User: The target and the antibody to be improved are these.
Target, an Appr-1-p processing domain-containing protein from Bacteria: MTTGGLLSARYVIHTVGPVWRGGEKGEPDILGSCYRNCLRLAAEKGLQSIAFPSIGTGAYGYPVEEAAPVALSAVATFLRKEKKAPGLVRFVLFNVETLRAYHEAIEVL
Starting antibody Fv, VH then VL: VH: EVQLQQSGAELVRAGSSVKMSCKASGYTFTLSYMNWVKQRPGQGLEWIGYIDAEDGETKYNEKFKGKTTLTVDKSSSTAYMQLRSLTSEDSAVYFCARMELYTVYKFFDYWGQGTTLTVSS VL: DISMTQGTSSLSARLGDRVTISCRASQDIKRLLNWYQQKPDGTVSLLIYYTNRLRSGVPSRFSGSGSGTDYSLTISTLEQEDIATYFCQQSRSLPFTFGGGTKLEIK

The two are predicted to dock like this:
């Protein structure tokens, strides 16, 4: 975790999601752990909010329909179990396809 | 590769208890729930319950509360199911089945081979 | 509890036939419906989750559809290896519940 510098955020958390290789190489576990580890760092720093992109769904090829349920489940599980979790978790989603995938998954969360 | 290896067939007397195992490999055991499913001959599948492999929290089908106890041993990546006060109604094949922690759609993506339990009078 | 009904317990079809297996829930399950295959040797595997999402490695001749309370599994071109019993399962609420199964046989 580094400071945000000229960003409006106080910190920037650096993480690397999995490269998509079909889903049978542990990619869901790795992706979920990325979200959990970021949330753990935010909680340790006492941060009130955190914002995420859709980790791994860009150049690394993770399909958005597979990534969205992983991301949302990892966040929901952390928020349920961790008292020091940030009060606001935001997903900043660039395109309609990604937004649609997250909306569908959140409806059955 | 993900594998769920269940313990061998059991022949036991009515009134006794049995404990069967499901050893997991090829994935991070603590990032999952282990489900248990009963199948009697000529009947369908019944969900017994699941256990959170990280903290041991359980959810049981009400029908099986009092009959079953689910536990895990994280160090050996093994889930256990104990059945008590056995009757002929407990004679069945019992499956363990994995459900990933990080999903909202909740499905059983890997199944063990099953353990056959026969309860004799 | 949400009950699941597969209207046909046994189905015979010829190789190459299009086969459809139905499943009905006692209430809206919001597409949280999975299909499992049990081969004659007793092994169980996931075919489809969330109504229509094929598990990796499942042949494309399998497809799923439905919404609300009514769901189906379709095999577009029946093959010998598809001899099995097929179970639907809802994951909307606990207890998870299964349909009674449909045993598929080849004429």
């Amino acid at each position: 975790m580094t400071t945000g510098g000229l960003l409006s955020a106080r910190y920037v958390i650096h993480t690397v999601g999995p490269v998509w290789r079909g889903g049978e190489k542990g990619e869901p576990d790795i992706l979920g752990s990325c979200y959990r580890n970021c949330l753990r760092l935010a909680a340790e720093k006492g941060l009130q909010s955190i914002a995420f992109p859709s980790i791994g769904t860009g150049a690394y090829g993770y399909p958005v329909e597979e990534a969205a349920p992983v991301a949302l489940s990892a966040v929901a599980t952390f928020l349920r179990k961790e008292k020091k979790a940030p009060g606001l978790v935001r997903f900043v989603l660039f395109n309609v396809e990604t937004l649609r995938a997250y909306h569908e998954a959140i409806e059955v969360l | 590769e993900v594998q769920l290896q269940q313990s061998g067939a059991e022949l036991v007397r009515a009134g006794s208890s049995v404990k069967m195992s499901c050893k997991a490999s090829g994935y991070t055991f603590t990032l999952s729930y282990m489900n248990w499913v009963k199948q009697r001959p000529g009947q369908g599948l019944e969900w017994i319950g699941y256990i959170d492999a990280e903290d041991g929290e359980t959810k049981y089908n009400e029908k099986f509360k009092g009959k079953t106890t689910l536990t895990v041993d994280k160090s050996s990546s093994t889930a256990y199911m104990q059945l008590r006060s056995l009757t002929s109604e407990d004679s069945a094949v019992y499956f363990c089945a994995r459900m990933e922690l990080y999903t909202v759609y909740k499905f059983f993506d890997y199944w063990g081979q099953g353990t056959t339990l026969t309860v004799s009078s | 509890d949400i009950s699941m009904t597969q209207g046909t317990s046994s189905l015979s079809a010829r190789l190459g036939d299009r086969v459809t297996i139905s499943c009905r829930a006692s209430q809206d399950i919001k597409r949280l419906l999975n299909w499992y295959q049990q081969k004659p040797d007793g092994t169980v595997s996931l075919l489809i989750y969330y109504t229509n999402r094929l598990r990796s490695g499942v042949p494309s001749r399998f497809s799923g559809s439905g919404s609300g309370t009514d769901y189906s599994l379709t095999i577009s071109t029946l093959e010998q290896e598809d001899i099995a019993t097929y179970f639907c399962q809802q994951s909307r609420s606990l207890p998870f519940t299964f349909g009674g199964g449909t045993k598929l046989e080849i004429k």
Where on the target does this antibody sit?

Advisor: It sits on a largely helical face. The heavy chain (H:) covers target D29 and G32, the stretch from P69 to A74, and K81, while the light chain (L:) lies over E65, E66, E104 and V108. Both chains reach the E24 loop. The site mixes acidic residues, a few basic ones and small greasy patches. Numbering runs sequentially along each chain. The complexes and the verdicts on them all come from a structure prediction model, with no assay behind any of it, so whether any of these designs really binds is unknown.

User: Start with CDR-H3, the loop over the middle of the site. In the first round, what does H: Y to W at position 102 do?

Advisor: Predicted binding is improved, so this substitution joins the parent. H:Y102 rests against target G32, V70 and A74. H:W102 gives up V70 but lies against D29, G32, S33, R36, S73 and A74. The likely reason is size: tryptophan offers a larger aromatic surface to spread over the helices.

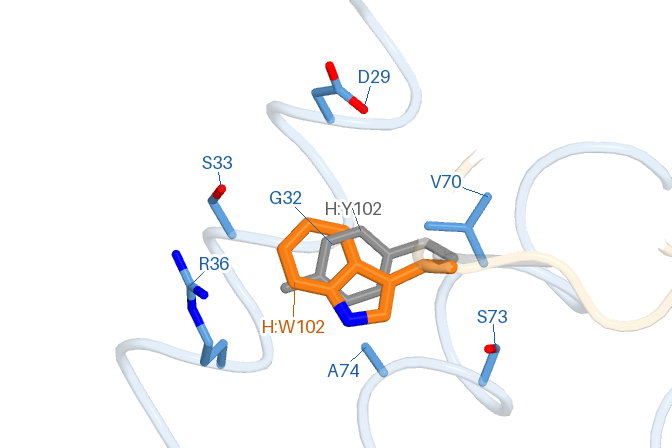
Close-up of H: Y to W at position 102, with the old side chain in gray, the new one in orange and target residues D29, G32, S33, R36, V70, S73 and A74 in blue. Here and below, any dashes link polar atoms that lie close in one sampled model; a bond that most other predictions lack is treated as absent in the text.

User: Two positions earlier in the same loop there is a glutamate. With W102 in the parent, what about H: E to M at position 100?

Advisor: That leaves predicted binding unchanged, and the parent keeps E100. Both side chains sit against target P28, and with methionine H:Y105 also gains an H-bond to the backbone of A105. The glutamate has acidic D29 nearby, yet removing its negative charge brings no visible gain. Perhaps a neutral side chain simply has little to offer there.

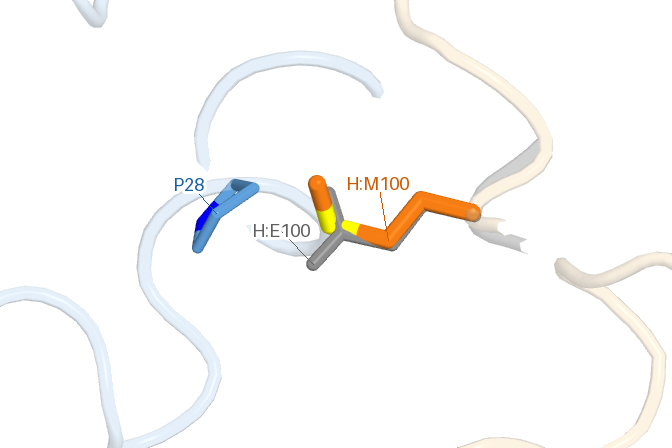
Close-up of H: E to M at position 100, beside target residue P28.

User: Now a bundle of four: H: E to F at position 100, H: W to Y at position 102 and H: T to R at position 103, all in CDR-H3, plus L: S to N at position 56 in CDR-L2.

Advisor: Predicted binding is strongly reduced, and the parent stands. In the parent, H:E100 touches P28, H:W102 covers its broad patch, the backbone of H:T103 H-bonds to S73, and L:S56 rests on E24. For the four replacements the model settles on no trustworthy placement, so there are no new contacts to read. The round can't say which substitution does the damage, though it does undo the tryptophan that helped earlier.

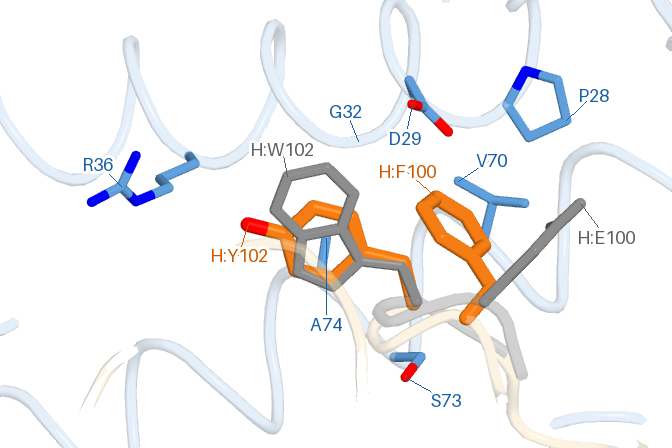
Close-up of H: W to Y at position 102 and H: E to F at position 100, with target residues P28, D29, G32, R36, V70, S73 and A74.

User: Back to position 100 alone, where the parent still has glutamate. What does H: E to R do?

Advisor: Here predicted binding is improved, and R100 enters the parent. The listed contacts are the same as with methionine: the side chain lies against P28, and H:Y105 H-bonds to the backbone of A105. Those contacts therefore can't explain why arginine does better. Charge might, since arginine is positive and target D29 close by is negative.

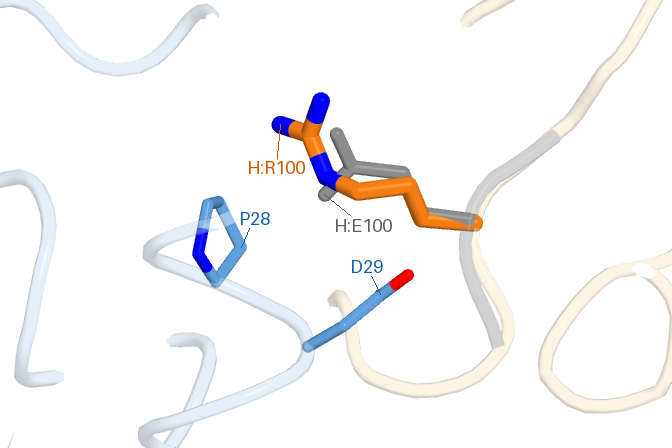
Close-up of H: E to R at position 100, near target residues P28 and D29.

User: Turn to the light chain. In CDR-L2, what follows from L: Y to D at position 50?

Advisor: A large drop: predicted binding is strongly reduced, and Y50 stays in the parent. L:Y50 both H-bonds to target E104 and lies against it, whereas L:D50 makes no lasting contact. Elsewhere, H:Y105 loses its contacts with A105 and L:Y49 its H-bond to E66. New salt bridges, H:E57 to K81 and H:R100 to D29, don't make up for this. A likely cause is like charge, with an aspartate now facing a glutamate.

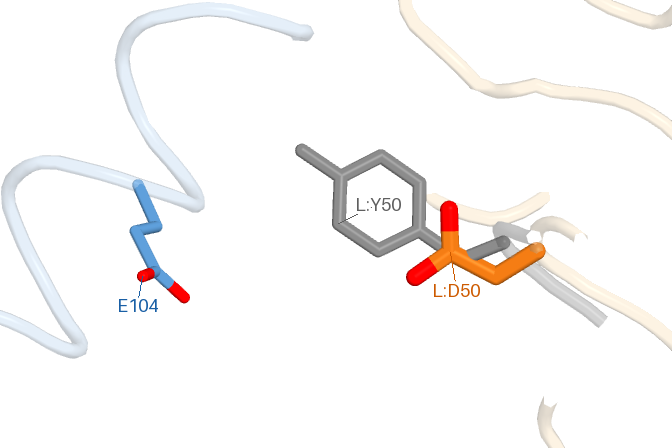
Close-up of L: Y to D at position 50, facing target residue E104.

User: CDR-H1 hasn't been touched yet. What about H: L to V at position 31?

Advisor: With valine, predicted binding is reduced, so the parent keeps L31. The contacts don't explain it: both side chains rest on target D29, and the valine version even gains a salt bridge from H:E57 to R80. Valine is the smaller of the two and may fill the spot less well, but that is only a guess.

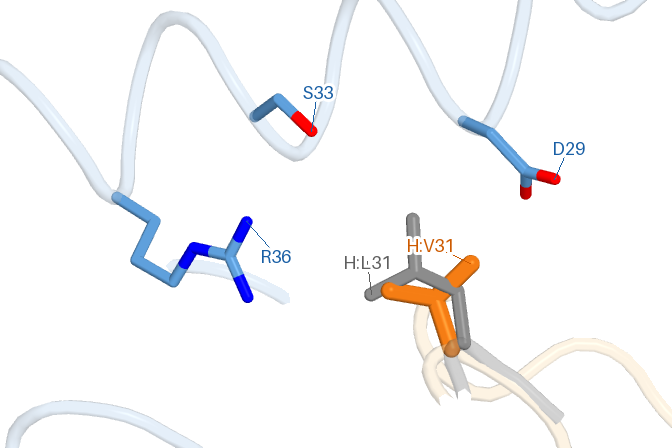
Close-up of H: L to V at position 31, with target residues D29, S33 and R36.

User: Next, a pair of neighbors in CDR-H3: H: T to N at position 103 with H: V to A at position 104.

Advisor: Together they leave predicted binding improved, and both are carried forward. The H-bond from residue 103 to S73 comes from the antibody's backbone, and it survives the change of side chain. H:V104 touches P69, V108 and L109, while H:A104 keeps only P69. H:Y105 also loses its contacts with A105, but H:R100 gains a salt bridge with D29. That pairing of opposite charges may help, though the round can't divide the credit between the two substitutions.

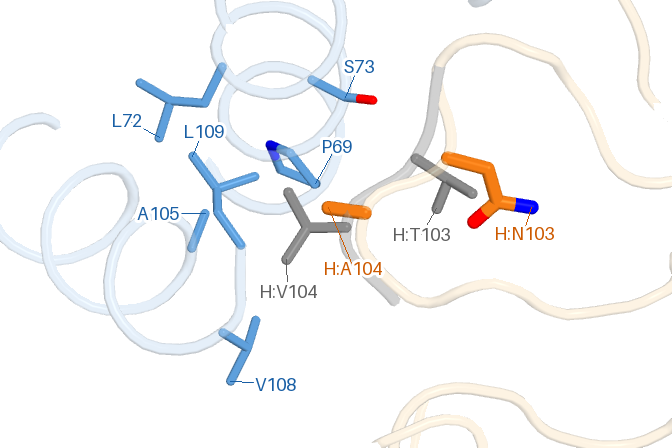
Close-up of H: V to A at position 104 and H: T to N at position 103, with target residues P69, L72, S73, A105, V108 and L109.

User: Another bundle, on this new parent: H: Y to D at position 33 in CDR-H1, H: D to M at position 52 in CDR-H2, H: F to H at position 107 in CDR-H3, and L: R to K at position 55 in CDR-L2.

Advisor: Predicted binding is improved again, and all four join the parent. Directly, they seem to give up contacts. H:Y33 only grazes R80, and H:D33 holds nothing. H:D52 has a salt bridge with K81, where H:M52 merely lies against it. L:R55 has a salt bridge with E24, which L:K55 just brushes. Position 107 touches nothing lasting either way. The gains are elsewhere: a salt bridge from H:E54 to R36, a backbone-to-backbone H-bond between H:A104 and P69, and the return of the H-bond from H:Y105 to the backbone of A105. These may account for the result, but no single substitution can be credited.

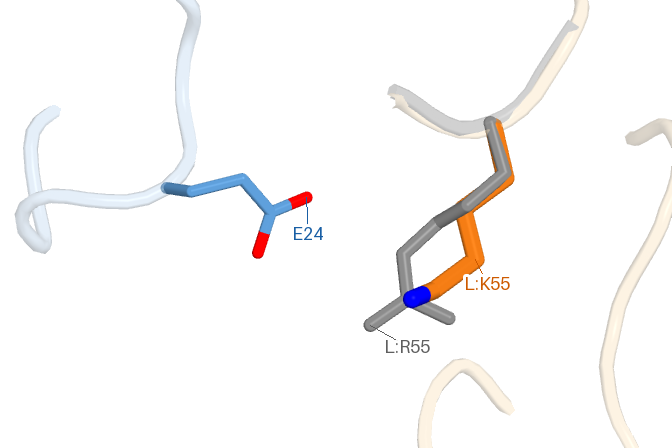
Close-up of L: R to K at position 55, beside target residue E24.

User: In CDR-L1, what does L: L to V at position 32 do?

Advisor: Predicted binding is unchanged, so the parent keeps leucine. Either side chain rests on target V108. The valine version adds a salt bridge from H:E57 to R80 and contact between L:R92 and V108, without visible benefit. Both residues are greasy, which probably suffices against a valine.

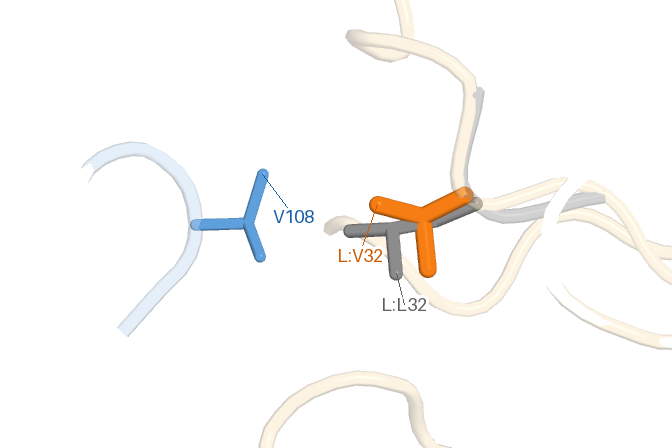
Close-up of L: L to V at position 32, against target residue V108.

User: Four more at once: H: N to W at position 103, H: Y to L at position 105 and H: Y to K at position 110, all in CDR-H3, with L: R to K at position 92 in CDR-L3.

Advisor: This bundle strongly reduces predicted binding, and none of it is kept. The backbone H-bond from H:N103 to S73 disappears, and H:W103 leans on V70 instead. H:Y105 touches P69, A105 and V108 and H-bonds to the backbone of A105; H:L105 keeps only P69. H:Y110 loses its H-bond to E24, with nothing steady from the lysine. L:R92 gives up a light touch on E107 and V108. The backbone link from H:A104 to P69 and the contact of L:K30 with V108 go too. Leucine can't make a side-chain H-bond, which may be part of the loss, but the four remain tangled.

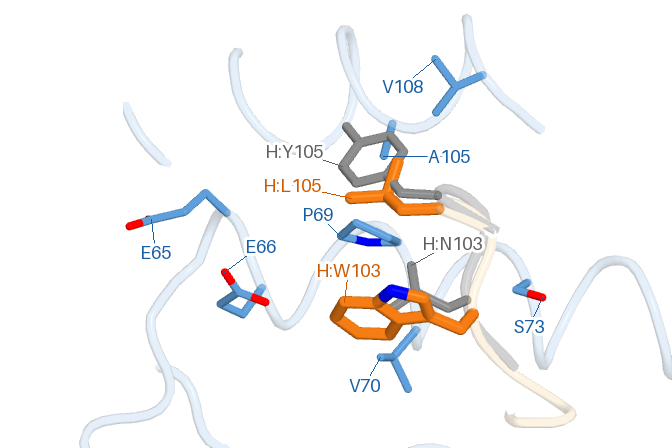
Close-up of H: Y to L at position 105 and H: N to W at position 103, with target residues E65, E66, P69, V70, S73, A105 and V108.

User: Two light-chain substitutions together: L: L to M at position 32 in CDR-L1 and L: Y to K at position 49, a framework residue.

Advisor: Predicted binding is reduced, and the parent is kept. On paper the contacts look sound. L:M32 still rests on V108, L:K49 replaces the tyrosine's H-bond to E66 with a salt bridge, and L:R53 gains one with E104. The only listed loss is the backbone H-bond between H:A104 and P69. The contacts don't settle the matter, and neither substitution can be blamed alone.

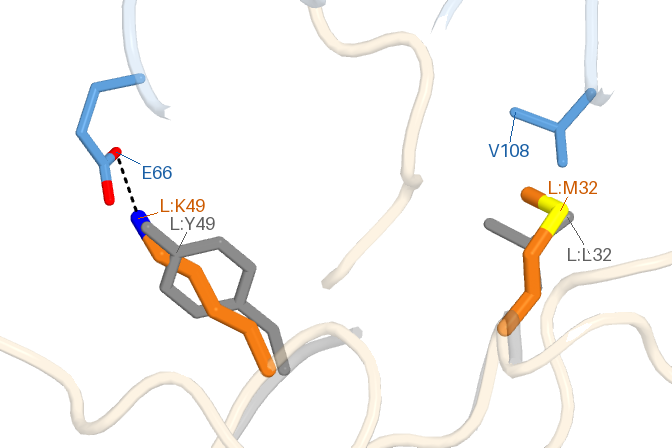
Close-up of L: L to M at position 32 and L: Y to K at position 49, with target residues E66 and V108.

User: Position 52 in CDR-H2 is methionine in the parent. What about H: M to L there?

Advisor: No real difference: predicted binding is unchanged, and methionine stays. H:M52 lies against target K81, while H:L52 scarcely reaches it. That contact probably carries little weight.

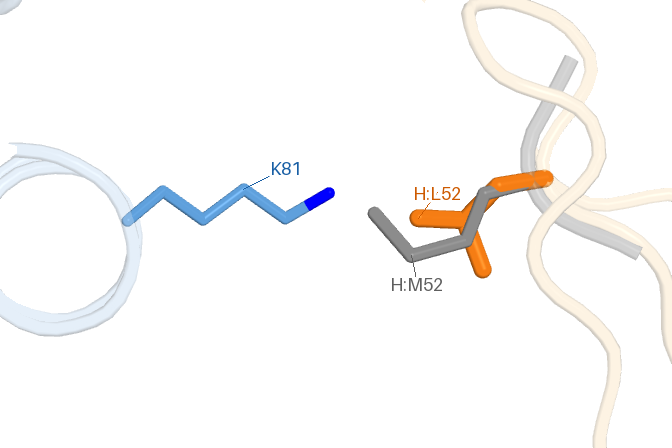
Close-up of H: M to L at position 52, near target residue K81.

User: Also in CDR-H2, what does H: E to L at position 57 do?

Advisor: It leaves predicted binding unchanged as well, so the glutamate remains in the parent. H:E57 has a salt bridge with K81, and H:L57 has no lasting contact. The bridge seems dispensable, perhaps because H:D55 also pairs with K81.

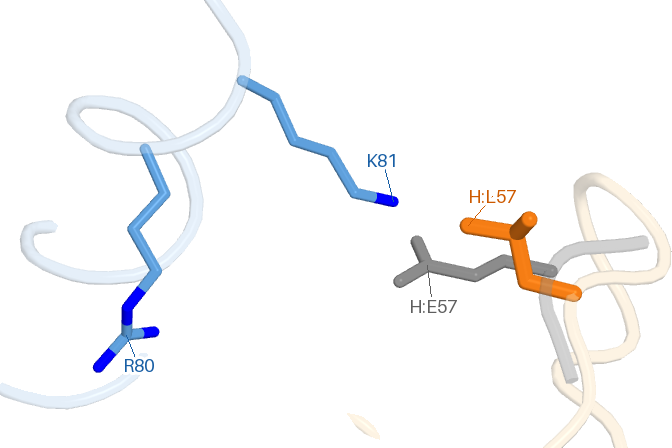
Close-up of H: E to L at position 57, near target residues R80 and K81.

User: Now a pair across the two chains: H: W to I at position 102 in CDR-H3 and L: R to H at position 53 in CDR-L2.

Advisor: Predicted binding is strongly reduced, and the parent holds. H:W102 covers G32, S33, R36, S73 and A74, but H:I102 makes only loose contact with its surroundings. L:R53 H-bonds to the backbone of E65 and lies against that residue; L:H53 keeps just the second contact. The salt bridges from H:E54 to R36 and from H:D55 and H:E57 to K81 vanish too. Isoleucine lacks the broad aromatic face, a plausible cause, but this round doesn't separate it from the change at 53.

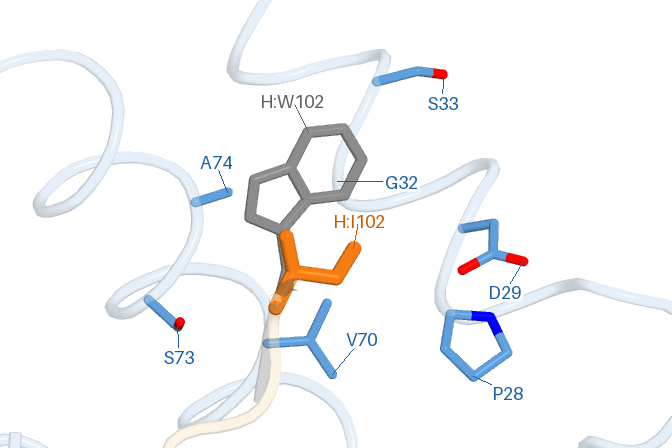
Close-up of H: W to I at position 102, with target residues P28, D29, G32, S33, V70, S73 and A74.

User: Then position 102 by itself: H: W to T.

Advisor: Predicted binding is strongly reduced here too, this time with one substitution responsible. H:T102 only skims P28, D29, R36, P69, V70 and S73. The backbone H-bond to S73 shifts from H:N103 to H:L101, and the salt bridges from H:E54 to R36 and H:E57 to K81 are lost. Threonine is probably too small to cover the patch that tryptophan fills.

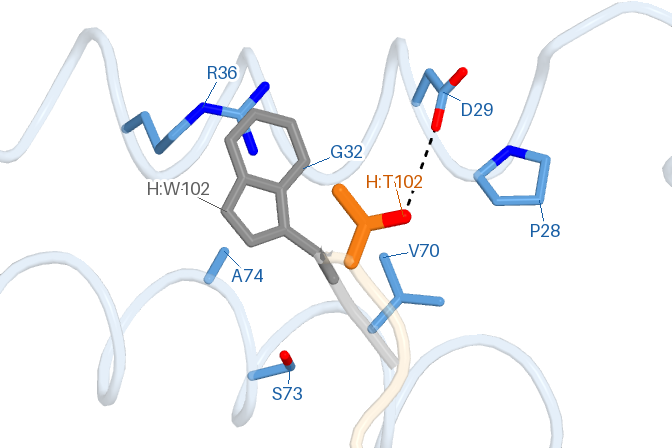
Close-up of H: W to T at position 102, with target residues P28, D29, G32, R36, V70, S73 and A74.

User: Which design is best overall, and how does it compare with the start?

Advisor: The best is the parent formed when D33, M52, H107 and L:K55 came in together, on top of W102, R100, N103 and A104. Its predicted binding is much improved over the starting antibody.
Best design, VH then VL: VH: EVQLQQSGAELVRAGSSVKMSCKASGYTFTLSDMNWVKQRPGQGLEWIGYIMAEDGETKYNEKFKGKTTLTVDKSSSTAYMQLRSLTSEDSAVYFCARMRLWNAYKHFDYWGQGTTLTVSS VL: DISMTQGTSSLSARLGDRVTISCRASQDIKRLLNWYQQKPDGTVSLLIYYTNRLKSGVPSRFSGSGSGTDYSLTISTLEQEDIATYFCQQSRSLPFTFGGGTKLEIK

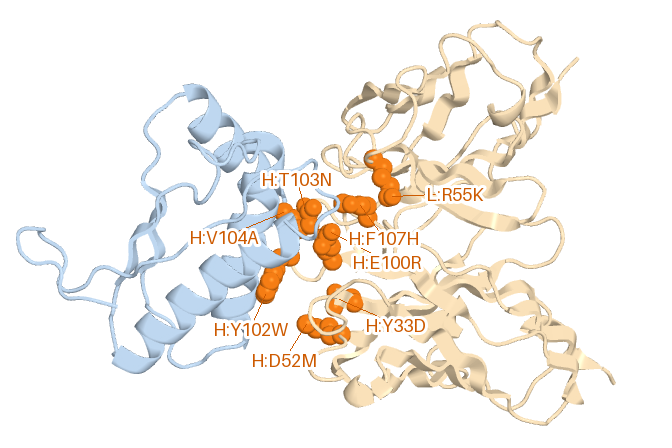
The whole final complex, with the target in pale blue, the binder in pale orange and the side chains that differ from the start as orange spheres.

User: So what does this target want from a binder?

Advisor: Above all, the predictions favor a large aromatic at H:102, over the patch from G32 to R36 and S73 to A74. Tryptophan does better than tyrosine, threonine alone is very costly, and isoleucine fails in a pair.

At H:100, beside P28 and D29, they favor a positive side chain: arginine beats glutamate, while methionine only equals it. At L:50, tyrosine suits E104, and an acidic residue there is to be avoided. H:31 prefers leucine to valine, for reasons the contacts leave open.

Other lessons are less certain because substitutions came together. Asparagine at H:103 and alanine at H:104 are favored as a pair, with the backbone at 103 holding S73. Keeping tyrosine at H:105, H:110 and L:49, and arginine at L:53, looks prudent, since every round that replaced them did worse, but none tested them alone.

Some positions are forgiving. L:32 accepts leucine or valine against V108, H:52 accepts methionine or leucine, and H:57 can lose its charge without a predicted penalty. A salt bridge on the contact list, then, is no guarantee that a position matters. The predictions favor protecting the aromatic center first and matching charge at the acidic spots around it.